The surface this binder covers is mostly helix: two helical stretches and the loop between them, where charged and polar side chains mingle with aromatic ones. It belongs to a hemerythrin domain-containing protein from a Planctomycetaceae bacterium, and the binder is a nanobody. Every structure and binding outcome here comes from computation, not experiment.

The target sequence: MNSTQNYVLSLEQEHEQLEQEILEWRRWWNELSQLGEPHFGEMGRRLSHFRDRLSQHFQHEEFRGPLAGRNDPETAGVWREHAQLVGQLDQLVNRLHRCGPDVGCWGQARRDFEEFLDRLHLHEANEARLIDEE

The starting nanobody: QVQLVESGGGLVQAGGSLRLSCAASGFTSPIYRMAWYRQAPGKEREWVAAISWAEGLTKYADSVKGRFTISRDNAKNTVYLQMNSLKPEDTAVYYCYVISGDDYWGQGTQVTVSA

The predicted pose of the binder on its target:
Amino acid sequence: MNSTQNYVLSLEQEHEQLEQEILEWRRWWNELSQLGEPHFGEMGRRLSHFRDRLSQHFQHEEFRGPLAGRNDPETAGVWREHAQLVGQLDQLVNRLHRCGPDVGCWGQARRDFEEFLDRLHLHEANEARLIDEE
Amino acid sequence: QVQLVESGGGLVQAGGSLRLSCAASGFTSPIYRMAWYRQAPGKEREWVAAISWAEGLTKYADSVKGRFTISRDNAKNTVYLQMNSLKPEDTAVYYCYVISGDDYWGQGTQVTVSA
């Protein structure tokens, strides 16, 4: 059995799980933010979990995925985008931990997360294109 | 302030071994991955090996696979490159490369393999 083929199937499962976490996070954000400050901590905790899962997924792609053996500039750019996306999430999680009762801080964090998701989806489309060109 | 301190380079006979170290400090973001690159005179810098920081997944360039081993000590924020069965073609300046929010390069350590 081909080790690369096994990792591709596992990566697809990880990607689906991450998409479900995004949908759940958005639903919980809407519900929990209506309940006030004590529940803002739960939103931060959920985002931290998502960051950890995404970081792990990116490393699986880099080391065991279909592009893992390439060292061309376009693939190197994809790996750099992984690090930038994880770093963006790190900064967002750290800010959420410091927001306290500041509703404006939480509102800005929501907008920043949606901007992050737009970047993530564009990145995923570019990565899929590179994989298809193999 | 970010610091990468490379060590372990030197002169060695073909067939010999060297162990490189790169100690990383001063990062404000978690270390994501560490790698070794090398650059021979007149050539472009090339990737040698990489390790993911949390899980310790490794990958190697074909030219060093089976001869070089990358490893890490998370407690010391240090990555190692064990280089066995060295060849004159391995002669280069070896650079530590760290990704932690941004990317950072060490100053390099010279490895010279004599015939």

Residues are numbered sequentially along each chain, not by an antibody scheme. At the start, the binder's CDR1 loop meets target Gln59 and Glu62, CDR2 gathers around target Phe63, and CDR3 reaches target Arg80. Each round mutates the best design so far and is compared with it.

Round 1 tries Ala50→Leu and Ser52→Asn in CDR2. By the model's reckoning, this is a much weaker binder, and it is dropped. Both original residues rest against target Phe63, and Ser52 also hydrogen-bonds to target Gln59. The variant has no reliable pose, so crowding by the larger side chains is only an inference.

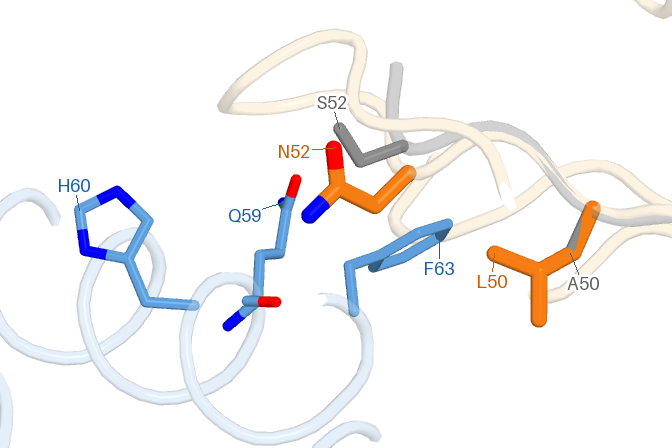
Ser52→Asn and Ala50→Leu overlaid on the earlier pose near target Gln59, His60 and Phe63, with old side chains gray, new ones orange and target residues blue. These views use one predicted model apiece and draw its polar contacts as dashes; only those that persist from model to model count as bonds in the text.

Round 2 pairs Glu55→Ser with Asp103→Met. The variant is predicted to fall far short of the starting design. Binder Glu55 hydrogen-bonds to target Gln56 and His60, while Asp103 forms a salt bridge with target Arg80. Serine has less reach and methionine has no charge, so both links may be lost, though the model cannot place the variant with confidence.

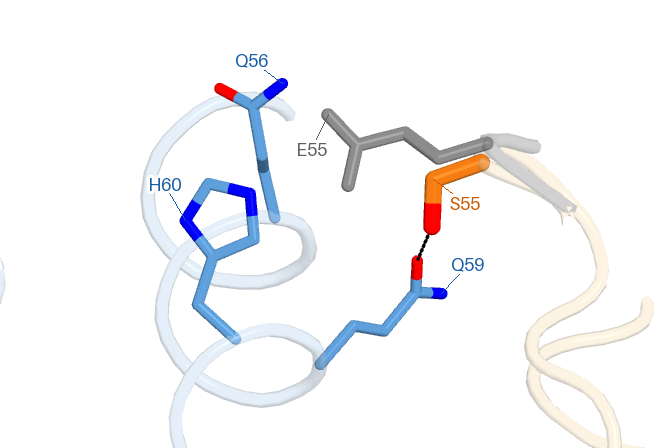
Glu55→Ser beside target Gln56, Gln59 and His60.

Round 3 brings Ala50→Glu, Leu57→His and Thr58→Tyr. These substitutions reduce predicted affinity. Binder Ala50 and Leu57 lie against target Phe63, which Thr58 only grazes. Charged or polar replacements may suit that greasy ring poorly, but there is no dependable pose to check.

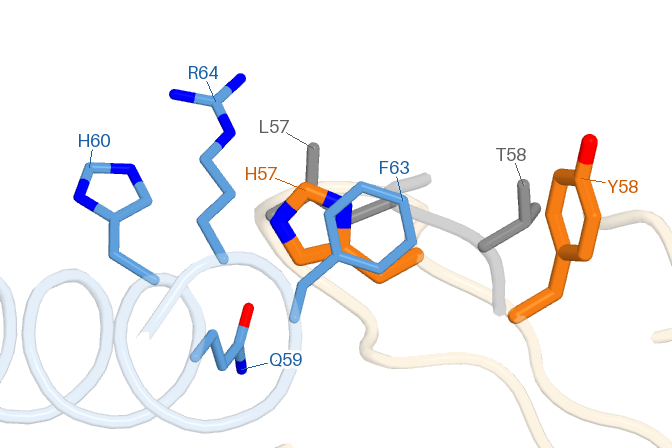
Leu57→His and Thr58→Tyr near target Gln59, His60, Phe63 and Arg64.

Round 4 changes CDR1 with Ser29→Phe and Tyr32→Trp. With these in place, predicted binding rises sharply, and the variant becomes the best design so far. Binder Tyr32 sat against target Gln59 and Glu62. Tryptophan keeps a hydrogen bond to Glu62 and extends to target Ser55, Phe58, His82, Ala83 and Val86, spanning both helical stretches. Binder Arg33 also gains contact with target Trp79, although binder Lys59 loses its hydrogen bonds to the target backbone. Since the new Phe29 merely brushes target Gln91, the broad tryptophan ring is the likelier source of the gain.

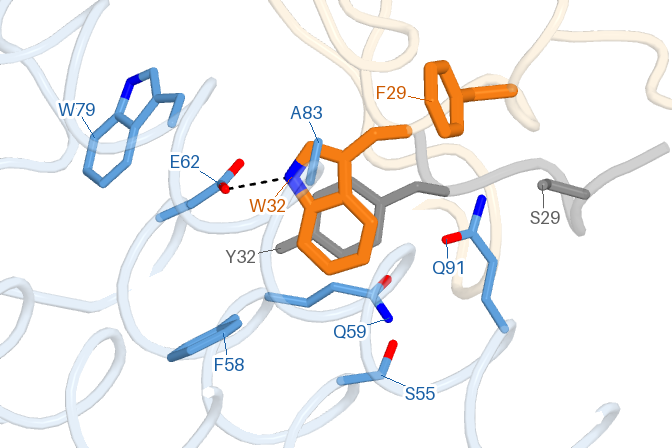
Tyr32→Trp and Ser29→Phe with target Ser55, Phe58, Gln59, Glu62, Trp79, Ala83 and Gln91.

Round 5 tests Trp32→Tyr and Asp102→Gln. The pair is expected to weaken the complex greatly, so tryptophan stays. The pose shifts, leaving tyrosine against only target Val86 and breaking binder Ser52's hydrogen bond to target Gln59. Asp102 had only a faint contact with target Arg80, and glutamine has no steady one. This again suggests that the larger ring matters.

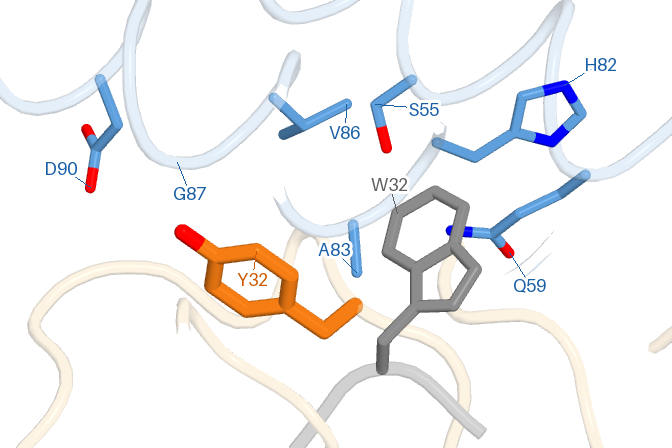
Trp32→Tyr near target Ser55, Gln59, His82, Ala83 and Val86.

Round 6 introduces Ile51→Tyr and Thr58→Pro. The model rates this a far weaker binder and finds no convincing pose. Both original residues hardly reach target Phe63, so their contacts don't explain the drop. A bulky ring or a rigid proline may distort CDR2 itself.

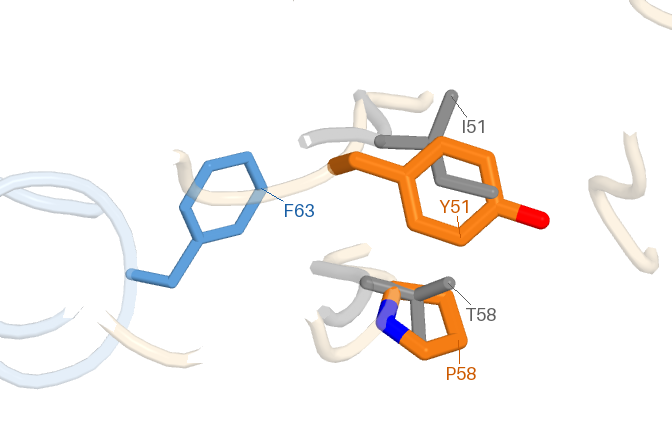
Ile51→Tyr and Thr58→Pro overlaid on the earlier pose beside target Phe63.

Round 7 combines Arg33→Asp, Ser52→Arg and Glu55→Ile. This binder is predicted to underperform the best design so far by a wide margin. Arg33 had a salt bridge to target Glu62 and lay against target Phe63 and Trp79, whereas aspartate would face Glu62 with a like charge. The nanobody adopts a different pose, in which the new Arg52 takes over the salt bridge and Ile55 touches target Gln59 without Glu55's hydrogen bonds. Relocating the positive charge apparently fails to make up for the losses.

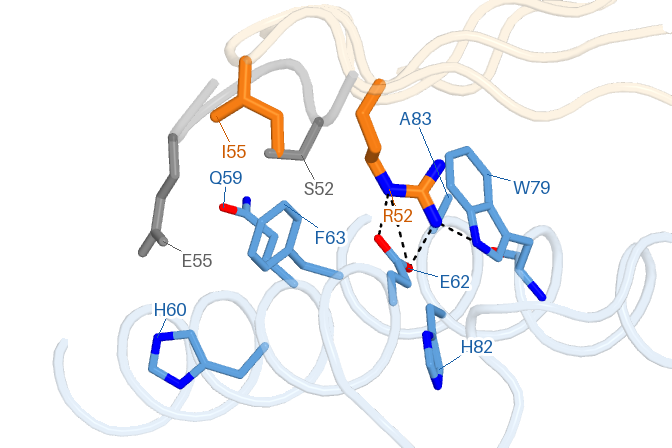
Ser52→Arg and Glu55→Ile among target Gln59, His60, Glu62, Phe63 and Trp79.

Round 8 tries Phe29→Leu, Leu57→Phe and Tyr97→Ile. Together they lower modelled affinity. Phe57 keeps leucine's contacts with target Gln59 and Phe63 and adds His60, but light contacts at binder positions 29 and 97 vanish. Binder Ile99 also leaves target Arg80, and Glu55 loses a backbone hydrogen bond to target Gln59. These scattered losses may outweigh the added contact.

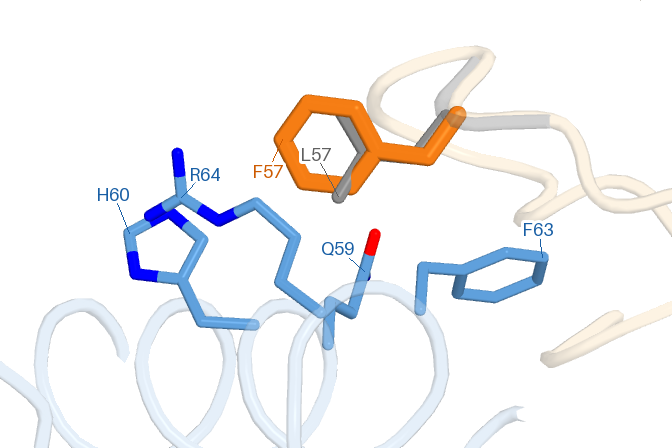
Leu57→Phe with target Gln59, His60, Phe63 and Arg64.

Round 9 makes Phe29→Ile, Leu57→Ser and Asp103→Ser. With these mutations, computed binding falls. Ile29 has no lasting target contact, Ser57 retains target Phe63 but not Gln59, and Ser103 touches target Arg80 without a salt bridge. Binder Glu55 also loses hydrogen bonds, hinting that leucine's bulk helps seat CDR2.

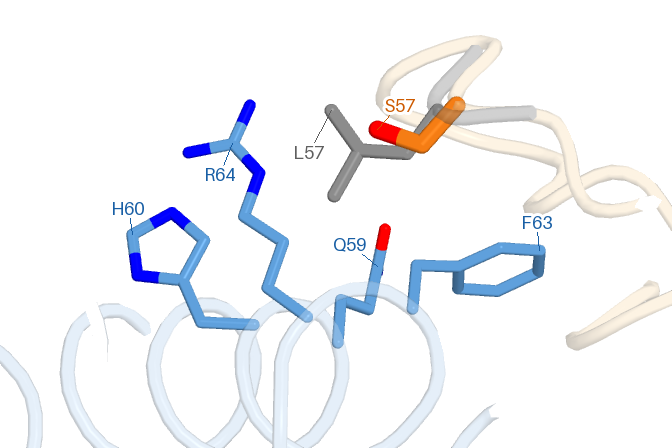
Leu57→Ser with target Gln59, His60, Phe63 and Arg64.

Round 10 applies Phe29→Gly, Trp32→His and Arg33→Tyr. These are expected to weaken the complex. Histidine still hydrogen-bonds to target Glu62 and touches Ala83, but gives up the rest of tryptophan's footprint. Tyr33 stays against target Phe63 and Trp79 yet cannot form a salt bridge, and Gly29 loses the faint contact with target Gln91. Both ring size and charge plausibly contribute.

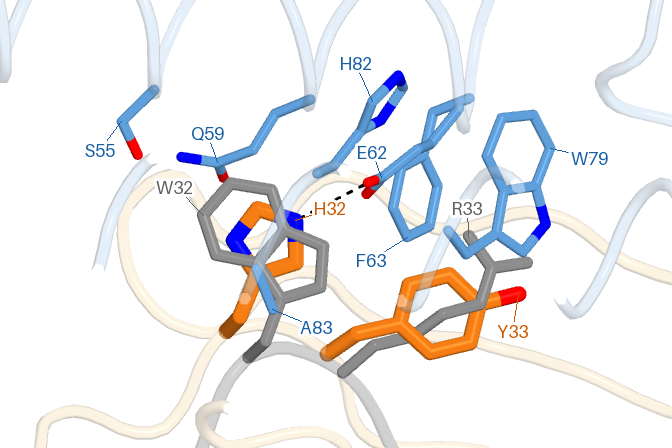
Trp32→His and Arg33→Tyr near target Ser55, Gln59, Glu62, Phe63, Trp79 and Ala83.

Round 11 alters CDR3 with Gly101→His and Asp103→Gly. In the model, this binder is about as good as the best design so far, and it is not carried forward. His101 keeps the backbone hydrogen bond to target Gln84 and adds packing there. The salt bridge to target Arg80 disappears, while binder Tyr97 gains a hydrogen bond to that arginine. The bridge seems dispensable, at least with these new contacts present.

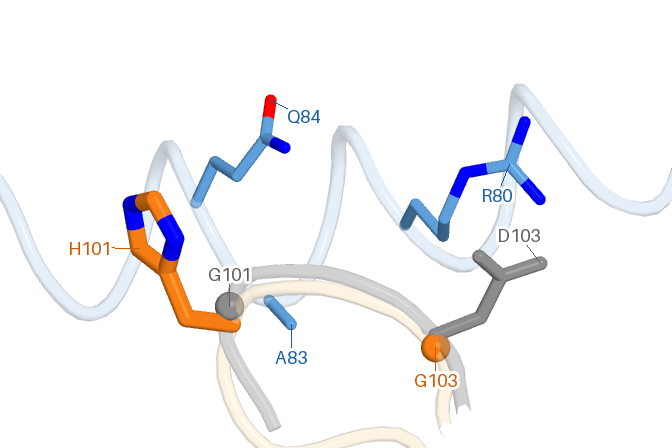
Gly101→His and Asp103→Gly beside target Arg80, Ala83 and Gln84.

Round 12 tests Leu57→Ile, Lys59→Tyr and Asp102→Phe. The variant is predicted to trail far behind, and its pose is uncertain. Binder Leu57 and Lys59 both lean on target Phe63, with Lys59 also reaching target Ala68, while Asp102 is peripheral. Different branching or a stiff ring could spoil the fit, but no single mutation can be blamed.

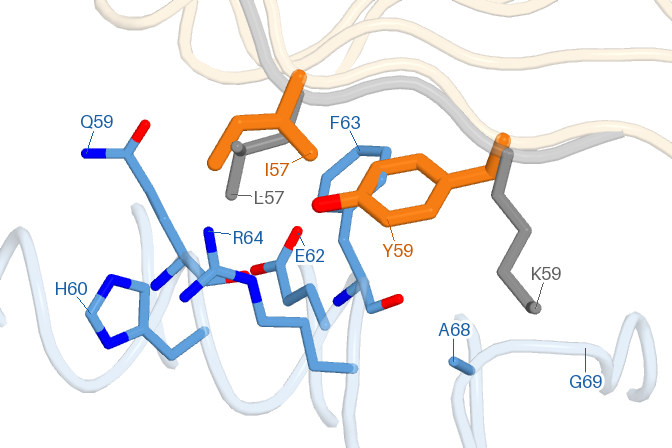
Lys59→Tyr and Leu57→Ile overlaid on the earlier pose near target Gln59, Phe63, Arg64 and Ala68.

Round 13 pairs Arg33→Leu with Ala54→Ser. The substitutions cut predicted affinity steeply. Ser54 adds a hydrogen bond to target Gln59, but Leu33 keeps only target Phe63, losing the Glu62 salt bridge and the Trp79 contact. Every variant lacking Arg33 has fared worse, which suggests that its length and charge both count.

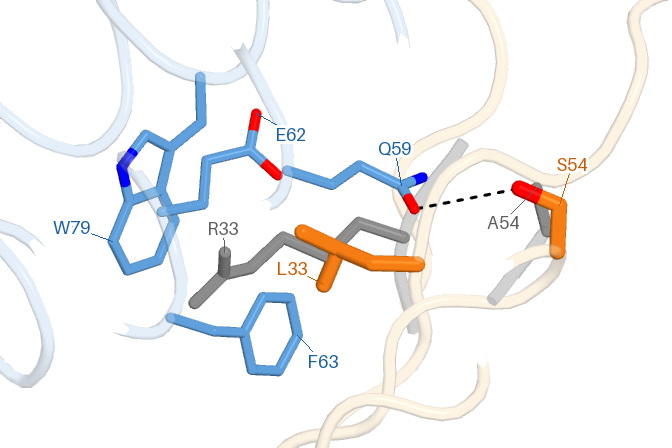
Arg33→Leu and Ala54→Ser with target Gln59, Glu62, Phe63 and Trp79.

Round 14 brings Phe29→Ser, Met34→Ala and Gly101→Leu. With these in place, modelled binding rises, and all three are carried forward. Leu101 makes the same backbone hydrogen bond to target Gln84 that glycine did, and neither Ser29 nor Ala34 holds a steady target contact, so the contacts leave the gain unexplained. Phe29 does appear unnecessary, which supports Trp32 as the important change in round 4.

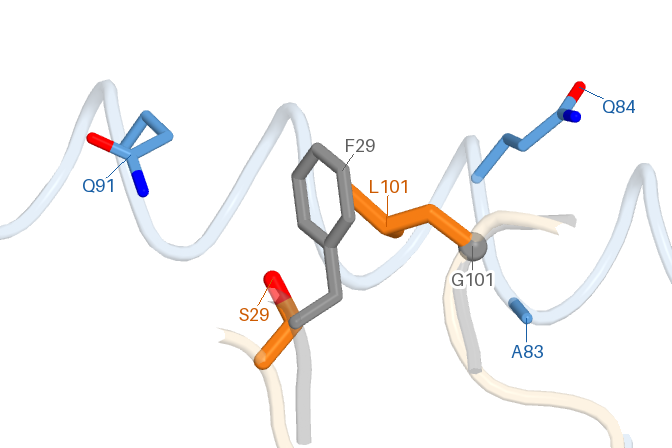
Gly101→Leu and Phe29→Ser near target Ala83, Gln84 and Gln91.

Round 15 tries Ile51→Gly and Ile99→Asp. These are expected to weaken the complex severely, and no trustworthy pose emerges. Binder Ile99 nestles against target Trp79 and Arg80, where a short, charged aspartate would probably pack poorly. Ile51 scarcely meets target Phe63, but glycine there may loosen CDR2.

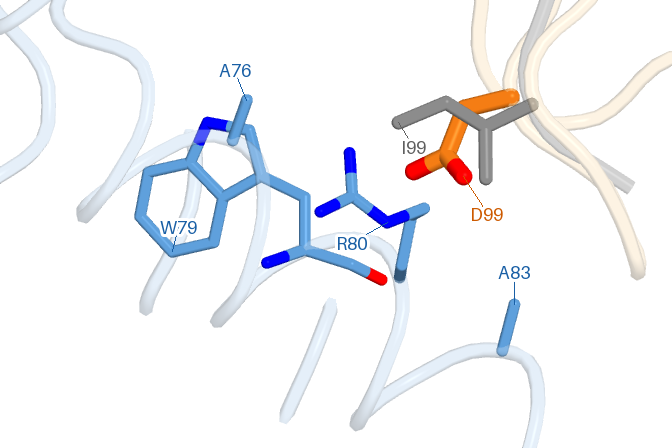
Ile99→Asp overlaid on the earlier pose near target Ala76, Trp79, Arg80 and Ala83.

The best design overall comes from round 14. It differs from the start by Tyr32→Trp, Met34→Ala and Gly101→Leu, and is predicted to bind far better, with a confidently modelled interface.

Its sequence: QVQLVESGGGLVQAGGSLRLSCAASGFTSPIWRAAWYRQAPGKEREWVAAISWAEGLTKYADSVKGRFTISRDNAKNTVYLQMNSLKPEDTAVYYCYVISLDDYWGQGTQVTVSA

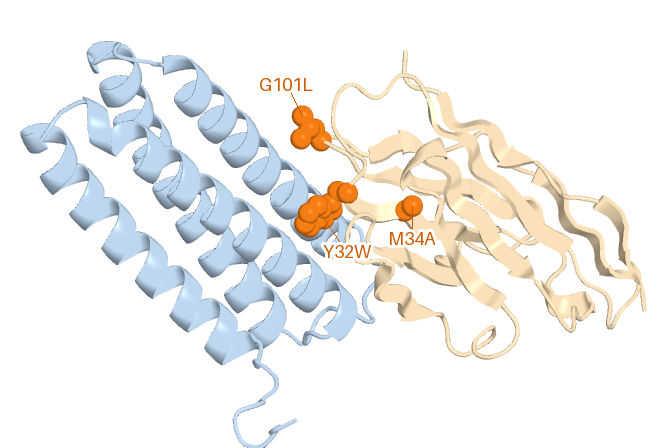
The whole final complex, with the target pale blue, the binder pale orange and side chains that differ from the start as orange spheres.

So what does this target want? With the caution that mutations always came in groups, the predictions favor tryptophan at binder position 32, spanning the patch from target Phe58 to Val86 and hydrogen-bonding to Glu62. Beside it they favor Arg33, long and positive enough to pair with target Glu62 while lying against Phe63 and Trp79.

Around target Phe63, the preferred binder residues are small Ala50 and Ser52, hydrophobic Leu57 and flexible Lys59, with Glu55 hydrogen-bonding to target Gln56, Gln59 and His60. In CDR3, the predictions favor hydrophobic Ile99 against target Trp79 and Arg80. Binder position 101 bonds to target Gln84 through its backbone and accepts varied side chains, and Asp103's salt bridge looks negotiable.

They argue against shrinking the binder's Trp32, removing the charge at 33, enlarging 50 and 52, putting a charge at 99, or disturbing Ile51 and Thr58, which may shape CDR2 despite making so little contact with the target.